# Edits to a minibinder against a PTS EIIB type-4 domain-containing protein

A methionine on a target helix, touched by four side chains of the starting binder, lay at the center of this site. The target was a PTS EIIB type-4 domain-containing protein from a Myxococcales bacterium. All structures and binding effects described here were computed, and none was measured.

Target sequence: MSIFYRIDNRLVHGQIISTWMPHLRIRHFVIANDAVPENSLRMTMFRMAIPTEHDFTALSIKNAAPFLNAHRNSTESMLVLLESISDAEALFDAGHPFPSLNIGNIHHASGKDQITNAVFLNHNEQTKLRSLLDRGVSINIQTLPNETPTDLRRVLGVQ

Starting 86-residue minibinder: WPRLYEFDVKTLEEEEGFKDLAKALAEAMGISEEEAKRIIKSHLEKARIKEEGKVSRWAGSVVKEDGKLYLALASARGNTYAYQLN

Backbone model:
């Protein structure tokens, strides 16, 4: 009975299905995102990527918070996918605080610093992550289950 | 959400899922089922090349979004492909 939280710009994709799903024994995928629930193509593509015997829910950030709060005592493991650091902060602020967060991939863009091979952050993103750390969230960077997780505090030079 | 149709490419012409996908596409586009089958096969071939021809089990769907029509395909590995048709 666990809820896992991951930031991944692609949300759900084949690598998650082939590695993280069996590794964490995920039975229910949850996308917390304001755009996905209103986009029929994206909803269909995610449903098609996820095996039919596994549950899939996509909700706006505002609606995801009470949904996740109601499922804290579920007997089945959930993986919550977030597209960005901003969305993770928004979920936390919407009334669903989480104890830990995995960062899978955050793509390069202009104005970002390279933090690891897979993670690029601008100043605002680093500030949001520091705020989550200050709120007691344990944050790691780990793209694949067989990799050694990197503690975000070390990478950002905090405490 | 839209219906998903499953099929095996090794026996594609015999697969009820492929026939039903073609029927759904034909209705959505206002074309014959034979032309719909050709469109599906063309896009399926493109997607299979990206999987190096190594995956035989697939799913398909016809999706409308923002006035655009798509053929959505997924391999058994969970990789997905969307092809705009209009």
């Amino acid at each position: 009975m666990s809820i896992f939280y991951r930031i991944d710009n692609r949300l759900v994709h084949g690598q998650i299905i082939s590695t993280w799903m069996p590794h964490l024994r995920i039975r229910h995928f949850v996308i917390a995102n304001d755009a996905v629930p209103e986009n029929s193509l994206r909803m269909t593509m995610f449903r098609m990527a996820i095996p039919t015997e596994h549950d899939f829910t996509a909700l706006s950030i505002k609606n995801a918070a009470p949904f996740l709060n109601a499922h804290r005592n579920s007997t089945e493991s959930m993986l919550v996918l977030l597209e960005s650091i901003s969305d993770a902060e928004a979920l936390f602020d919407a009334g669903h605080p989480f104890p830990s967060l995995n960062i899978g991939n955050i793509h390069h863009a202009s104005g970002k610093d390279q933090i690891t091979n897979a993670v690029f952050l601008n100043h605002n993103e680093q500030t949001k992550l520091r705020s989550l750390l200050d709120r007691g969230v344990s944050i790691n960077i780990q793209t694949l289950p067989n990799e050694t997780p990197t503690d975000l505090r070390r990478v950002l030079g905090v405490q | 959400w839209p219906r998903l149709y499953e099929f095996d490419v090794k026996t594609l012409e015999e697969e009820e899922g492929f026939k039903d996908l073609a029927k759904a596409l034909a209705e959505a586009m206002g074309i014959s089922e034979e032309e719909a089958k050709r469109i599906i096969k063309s896009h399926l071939e493109k997607a299979r090349i990206k999987e190096e021809g190594k995956v035989s089990r697939w799913a398909g769907s016809v999706v409308k979004e923002d006035g655009k029509l798509y053929l959505a395909l997924a391999s058994a590995r969970g990789n997905t492909y969307a092809y705009q048709l209009n």

That methionine, target M48, met binder L4 from a loop and A72, A74 and T80 from the strands. Earlier in the same helix, target L41 met binder V63, E65 and Y70. In each round a script edited the best design so far, called the parent.

Round 1. L4I sent computed binding up sharply. In the binder's N-terminal loop, leucine had touched target M48, whereas isoleucine reached both R47 and M48. Binder N79 also gained a hydrogen bond to the backbone of target G14. The wider contact with the helix plausibly helped, and this variant became the parent.

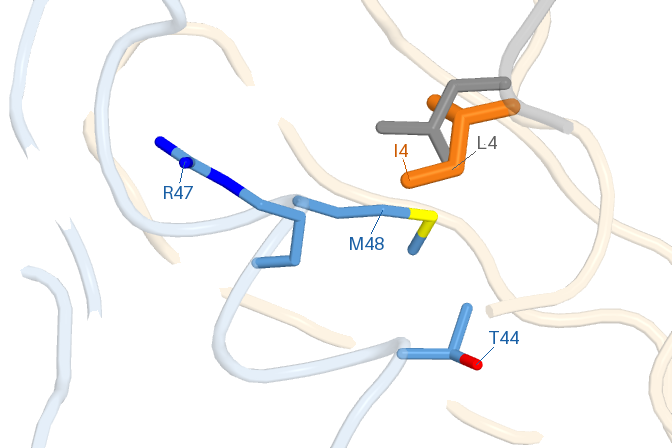
L4I beside target T44, R47 and M48, with the old side chain in gray, the new one in orange and target residues in blue. Throughout, dashed lines are the polar contacts of just the one model drawn; a bond that most other predictions lack is treated as absent in the text.

Round 2. Y70M+A82P was computed to be strongly unfavorable and was dropped. Binder Y70 on strand 3 had rested against target L41, and A82 on strand 4 against L41 and M45. The variant could not be placed reliably. Losing the aromatic ring or putting proline in a strand could each have been responsible.

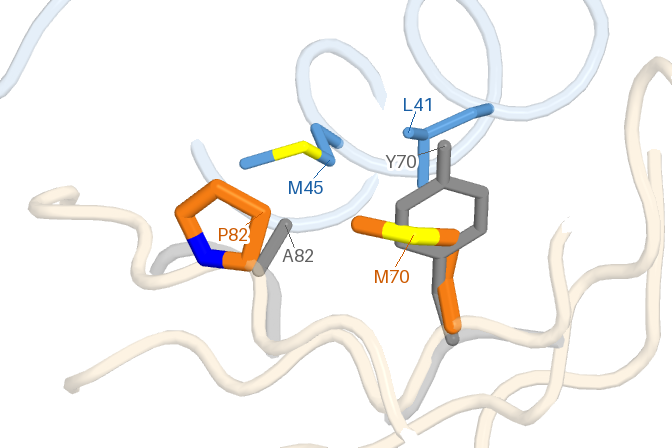
Y70M+A82P with target L41 and M45.

Round 3. With Y70L, predicted affinity was far lower, and the parent stayed. No dependable binding arrangement emerged. Leucine kept the position hydrophobic, so the loss suggested that target L41 needed the broad face of an aromatic ring.

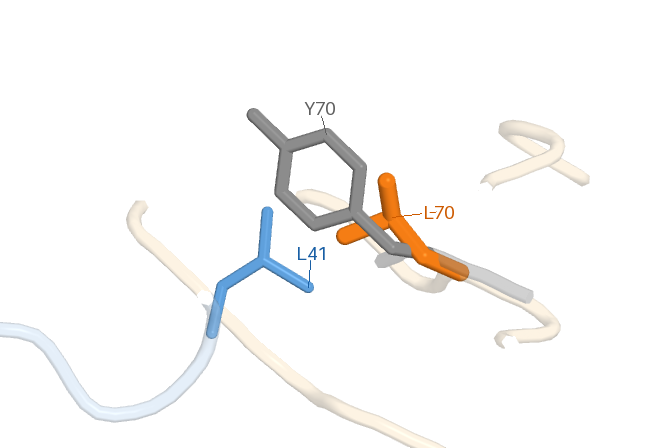
Y70L next to target L41.

Round 4. R77L+A82P left computed binding about level and was not kept. Binder loop residue 77 still only grazed target G14 and I17, and proline retained alanine's contacts with L41 and M45. The hydrogen bond from binder N79 disappeared without evident cost. Proline seemed tolerable here, pointing to Y70M as the likelier problem in round 2.

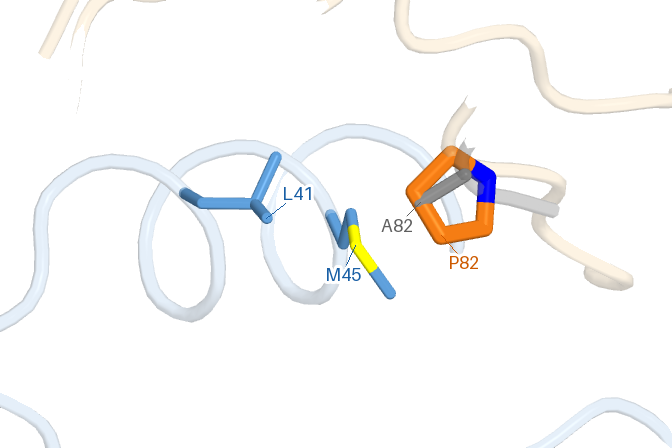
A82P against target L41 and M45.

Round 5. Computed binding went down steeply with A72W, which was discarded. The alanine on strand 3 had sat against target M48; with tryptophan, the complex could not be modelled with confidence. The large ring probably had no room between sheet and helix.

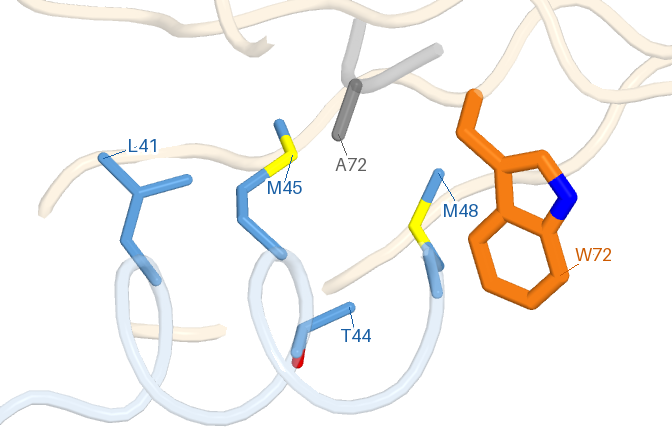
A72W among target L41, T44, M45 and M48.

Round 6. L73E+G78Y gave much lower predicted affinity and was set aside. Binder L73 on strand 3 had scarcely reached target M48, while G78 on strand 4 had shared a backbone-to-backbone hydrogen bond with target G14. The variant's placement was uncertain. Tyrosine may have blocked that close approach, or glutamate's charge may have disturbed the binder's fold.

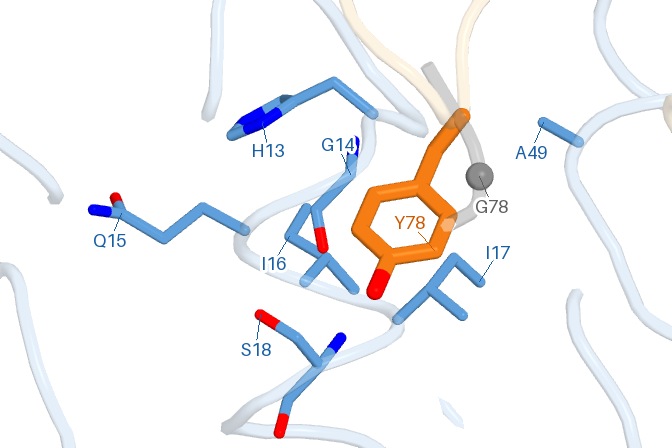
G78Y laid onto the parent's pose, near target H13 through S18 and A49.

Round 7. R77M made no real difference to predicted affinity, so the parent stood. Like arginine, methionine brushed target G14 and I17, and it added a faint touch on S18. This loop position seemed too loosely engaged for its charge to matter.

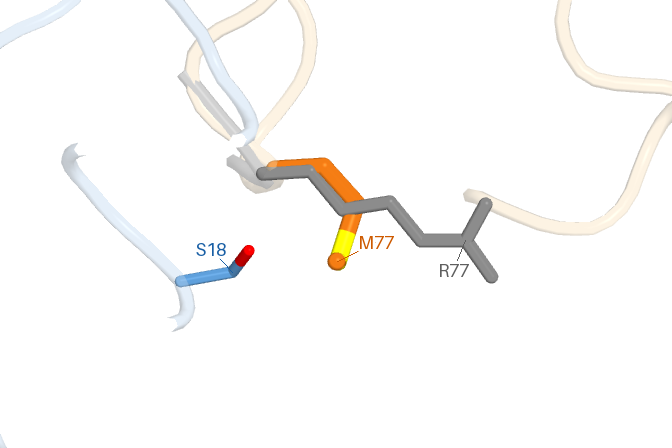
R77M near target S18.

Round 8. A72L was computed to be highly unfavorable and was rejected. Where alanine had met only target M48, leucine touched L41, T44, M45 and M48. However, binder V63 lost target S40, E65 lost its packing against N39, and A82 lost L41. The extra bulk apparently propped the sheet away from the helix, consistent with the result for tryptophan.

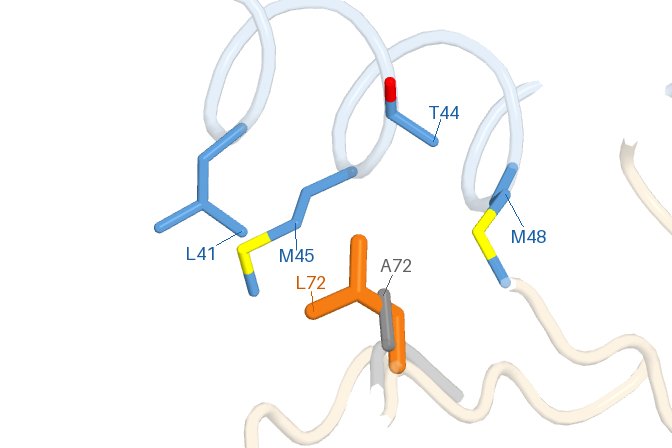
A72L facing target L41, T44, M45 and M48.

Round 9. W1Q+S61A raised computed binding, and both edits were carried forward. The binder's terminal tryptophan had lain against target M43, R47 and F56, whereas glutamine only skimmed M43 and T44. On strand 2, residue 61 remained marginally in touch with target T44 and M48. These contacts did not explain the gain. Alanine may have suited the nonpolar M48 better than serine, but neither edit was tested alone.

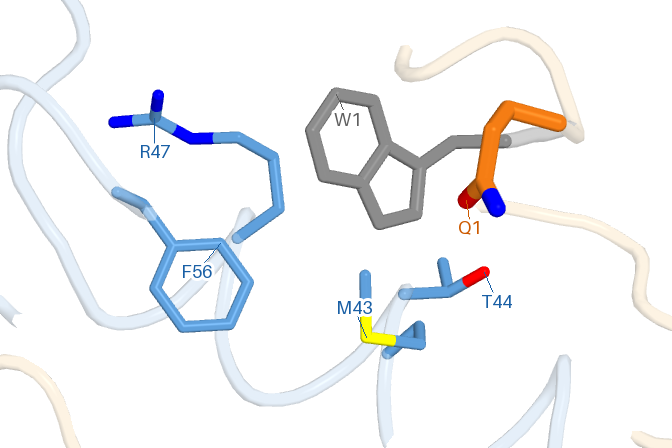
W1Q with target M43, T44, R47 and F56.

Round 10. Predicted affinity held steady with G53K+E65Q, which was not adopted. Binder loop residue 53 had no lasting target contact in either form. On strand 2, glutamine kept glutamate's packing against target N39 and its hydrogen bond to the S40 backbone. It traded packing against L41 for hydrogen bonds to N39 and the L41 backbone, with no apparent net benefit.

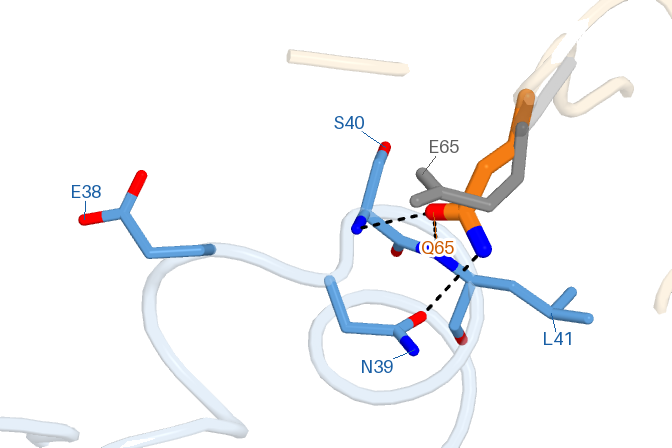
E65Q beside target E38, N39, S40 and L41.

Round 11. V63N+E65Q drove computed binding far down, leaving the parent in place. Binder V63 on strand 2 had nestled against target S40, L41 and T44, close to where E65 met the helix. The variant yielded no trustworthy complex. Since E65Q had been tolerated in round 10, suspicion fell on replacing a hydrophobic, strand-favoring valine with polar asparagine.

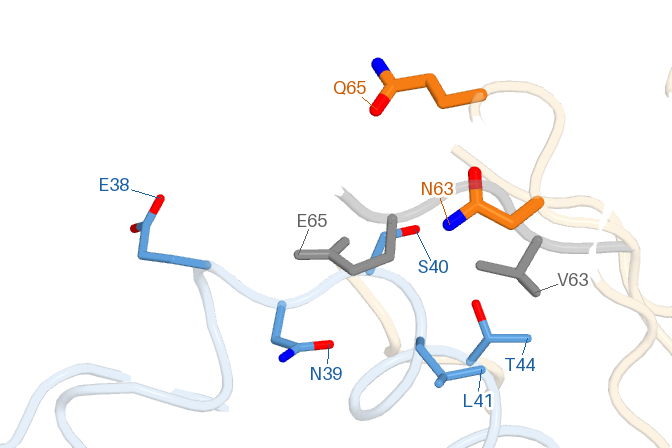
V63N+E65Q laid onto the parent's pose, with target E38 through L41 and T44.

Round 12. For A74Y, predicted affinity was much lower, and the edit was dropped. Alanine on strand 3 had contacted target M48, and the tyrosine variant found no convincing position on the target. As at binder position 72, a small side chain probably left the space that the methionine needed.

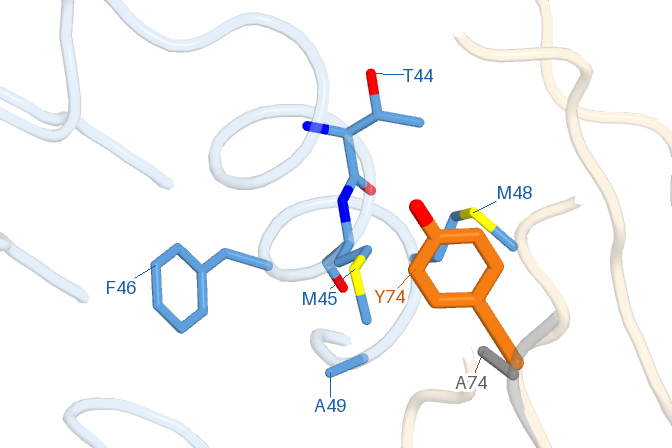
A74Y laid onto the parent's pose, among target T44, M45, F46, M48 and A49.

Round 13. Q1M was computed to be roughly neutral, so glutamine stayed. Methionine turned glancing contacts into packing against target M43, T44 and R47, and binder P2 picked up T44. Added contact at this chain end brought no clear benefit, perhaps because a mobile terminus is costly to pin down.

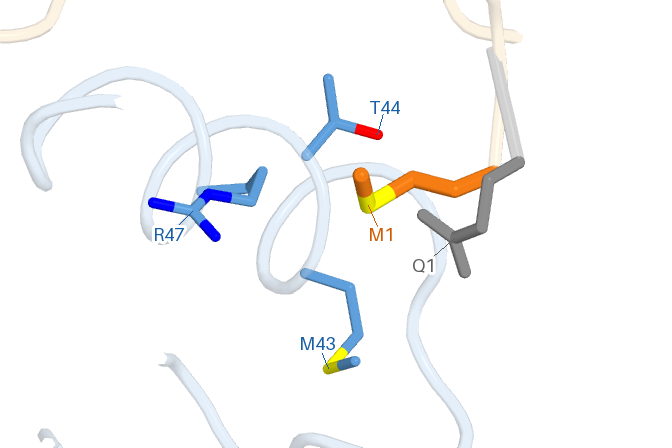
Q1M alongside target M43, T44 and R47.

Round 14. E65Q alone left computed binding essentially unchanged and was not retained. Glutamine again hydrogen-bonded to target N39 and the backbone of S40 and L41, giving up glutamate's packing against L41. The negative charge appeared dispensable, which strengthened the case against V63N in round 11.

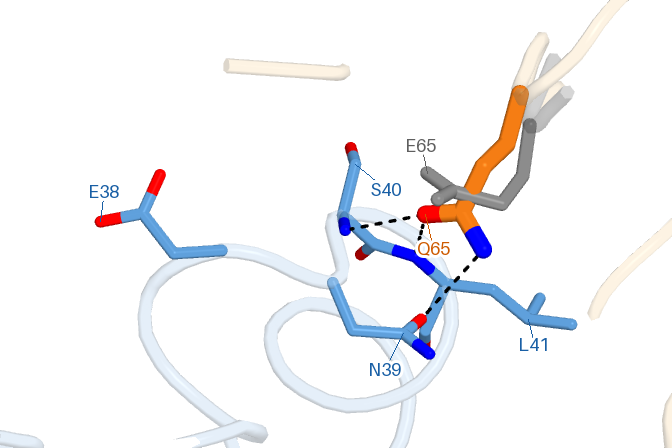
E65Q with target E38 through L41.

Round 15. A59K was computed to be favorable and joined the parent. Alanine on strand 2 had hardly reached target M48. Lysine lay against it and hydrogen-bonded to the backbone of target M48 and I50. Its hydrocarbon stem likely covered the methionine while its amino group satisfied carbonyls exposed at the helix's end.

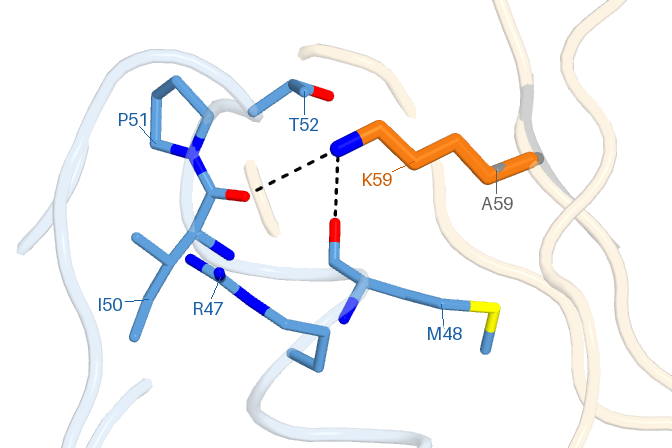
A59K near target R47, M48, I50, P51 and T52.

Round 16. After R77T, predicted affinity was about the same, and arginine was kept. Threonine made the same slight contact with target G14 and I17. Charged, hydrophobic and small polar side chains had now all behaved alike in this binder loop.

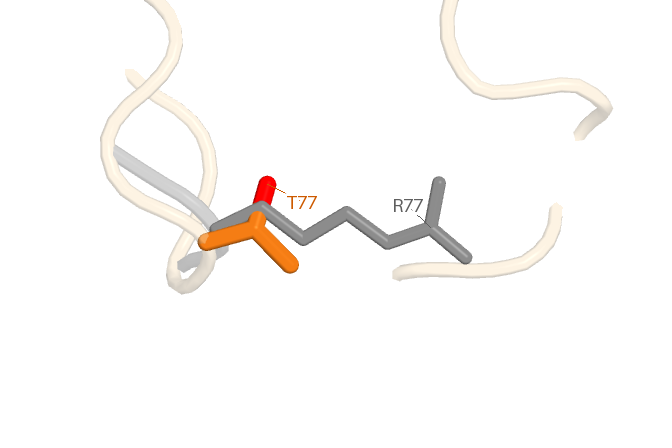
R77T, with no target residue close enough to be drawn.

Round 17. I4F moved computed binding neither clearly up nor down and was not taken forward. Phenylalanine kept isoleucine's contacts with target R47 and M48, while binder P2 gained M43, T44 and R47. Reaching both R47 and M48 seemed to matter more than the side chain's exact shape.

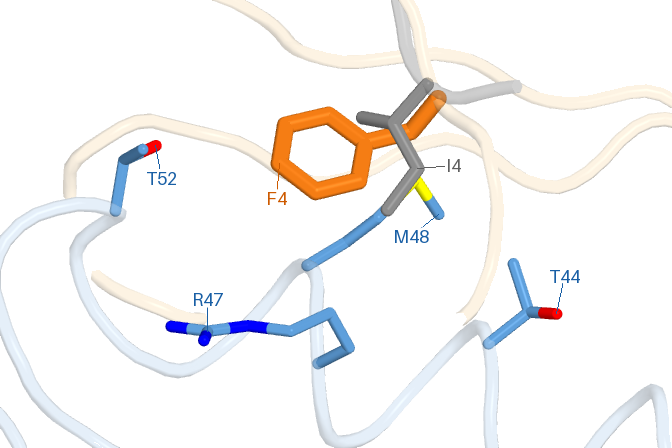
I4F beside target T44, R47, M48 and T52.

Round 18. Y70W roughly matched the parent in predicted affinity, and tyrosine remained. Tryptophan likewise leaned on target L41, supporting the inference that an aromatic ring was needed. Binder N79 again lost its hydrogen bond to target G14 without a clear penalty, so that bond was unlikely to explain the gain in round 1.

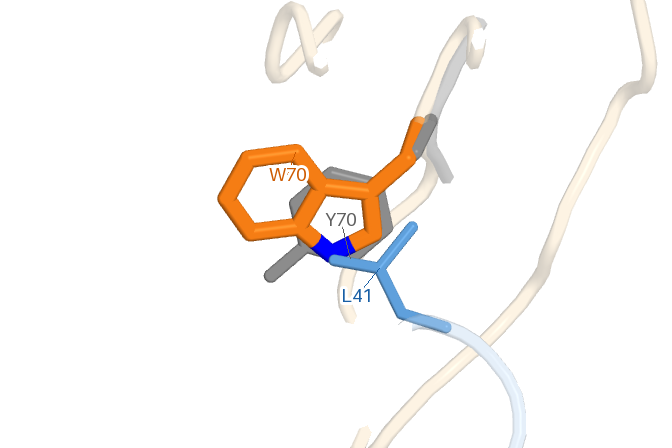
Y70W against target L41.

The best design overall came from round 15 and carried W1Q+L4I+A59K+S61A. Its predicted affinity was far higher than that of the start, and its interface was modelled with confidence.

Final sequence: QPRIYEFDVKTLEEEEGFKDLAKALAEAMGISEEEAKRIIKSHLEKARIKEEGKVSRWKGAVVKEDGKLYLALASARGNTYAYQLN

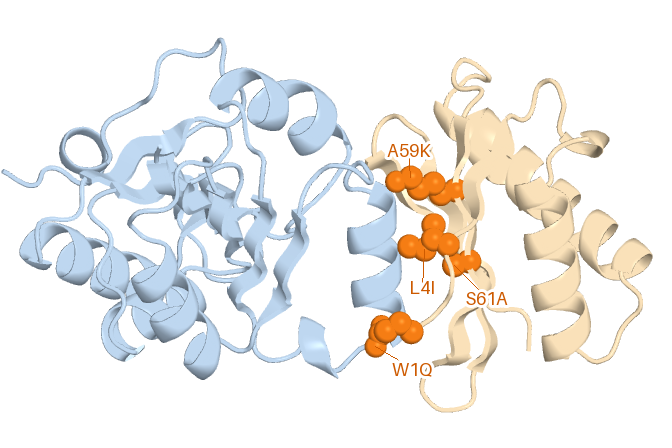
The whole final complex, with the target in pale blue, the binder in pale orange and the side chains of W1Q+L4I+A59K+S61A as orange spheres.

The predictions favored a binder sheet lying close against the target helix bearing L41, M45 and M48. Around target M48, that meant small alanines at binder positions 72 and 74, isoleucine or phenylalanine at 4 reaching R47 as well, and lysine at 59 bonding to the backbone where the helix ended. Around target L41, it meant an aromatic ring at binder position 70, probably a nonpolar residue such as valine at 63, and glutamate or glutamine at 65 to meet the S40 backbone. Glutamine at 1 and alanine at 61 were favored as a pair.

In the final model, binder T80 and A82 also covered target M45, E6 hydrogen-bonded to target T52, and G78 bonded to the backbone of target G14. Edits at binder positions 53 and 77 offered little. The predictions argued against bulk at 72 or 74, an aliphatic replacement at 70, the L73E+G78Y pair and, most likely, asparagine at 63.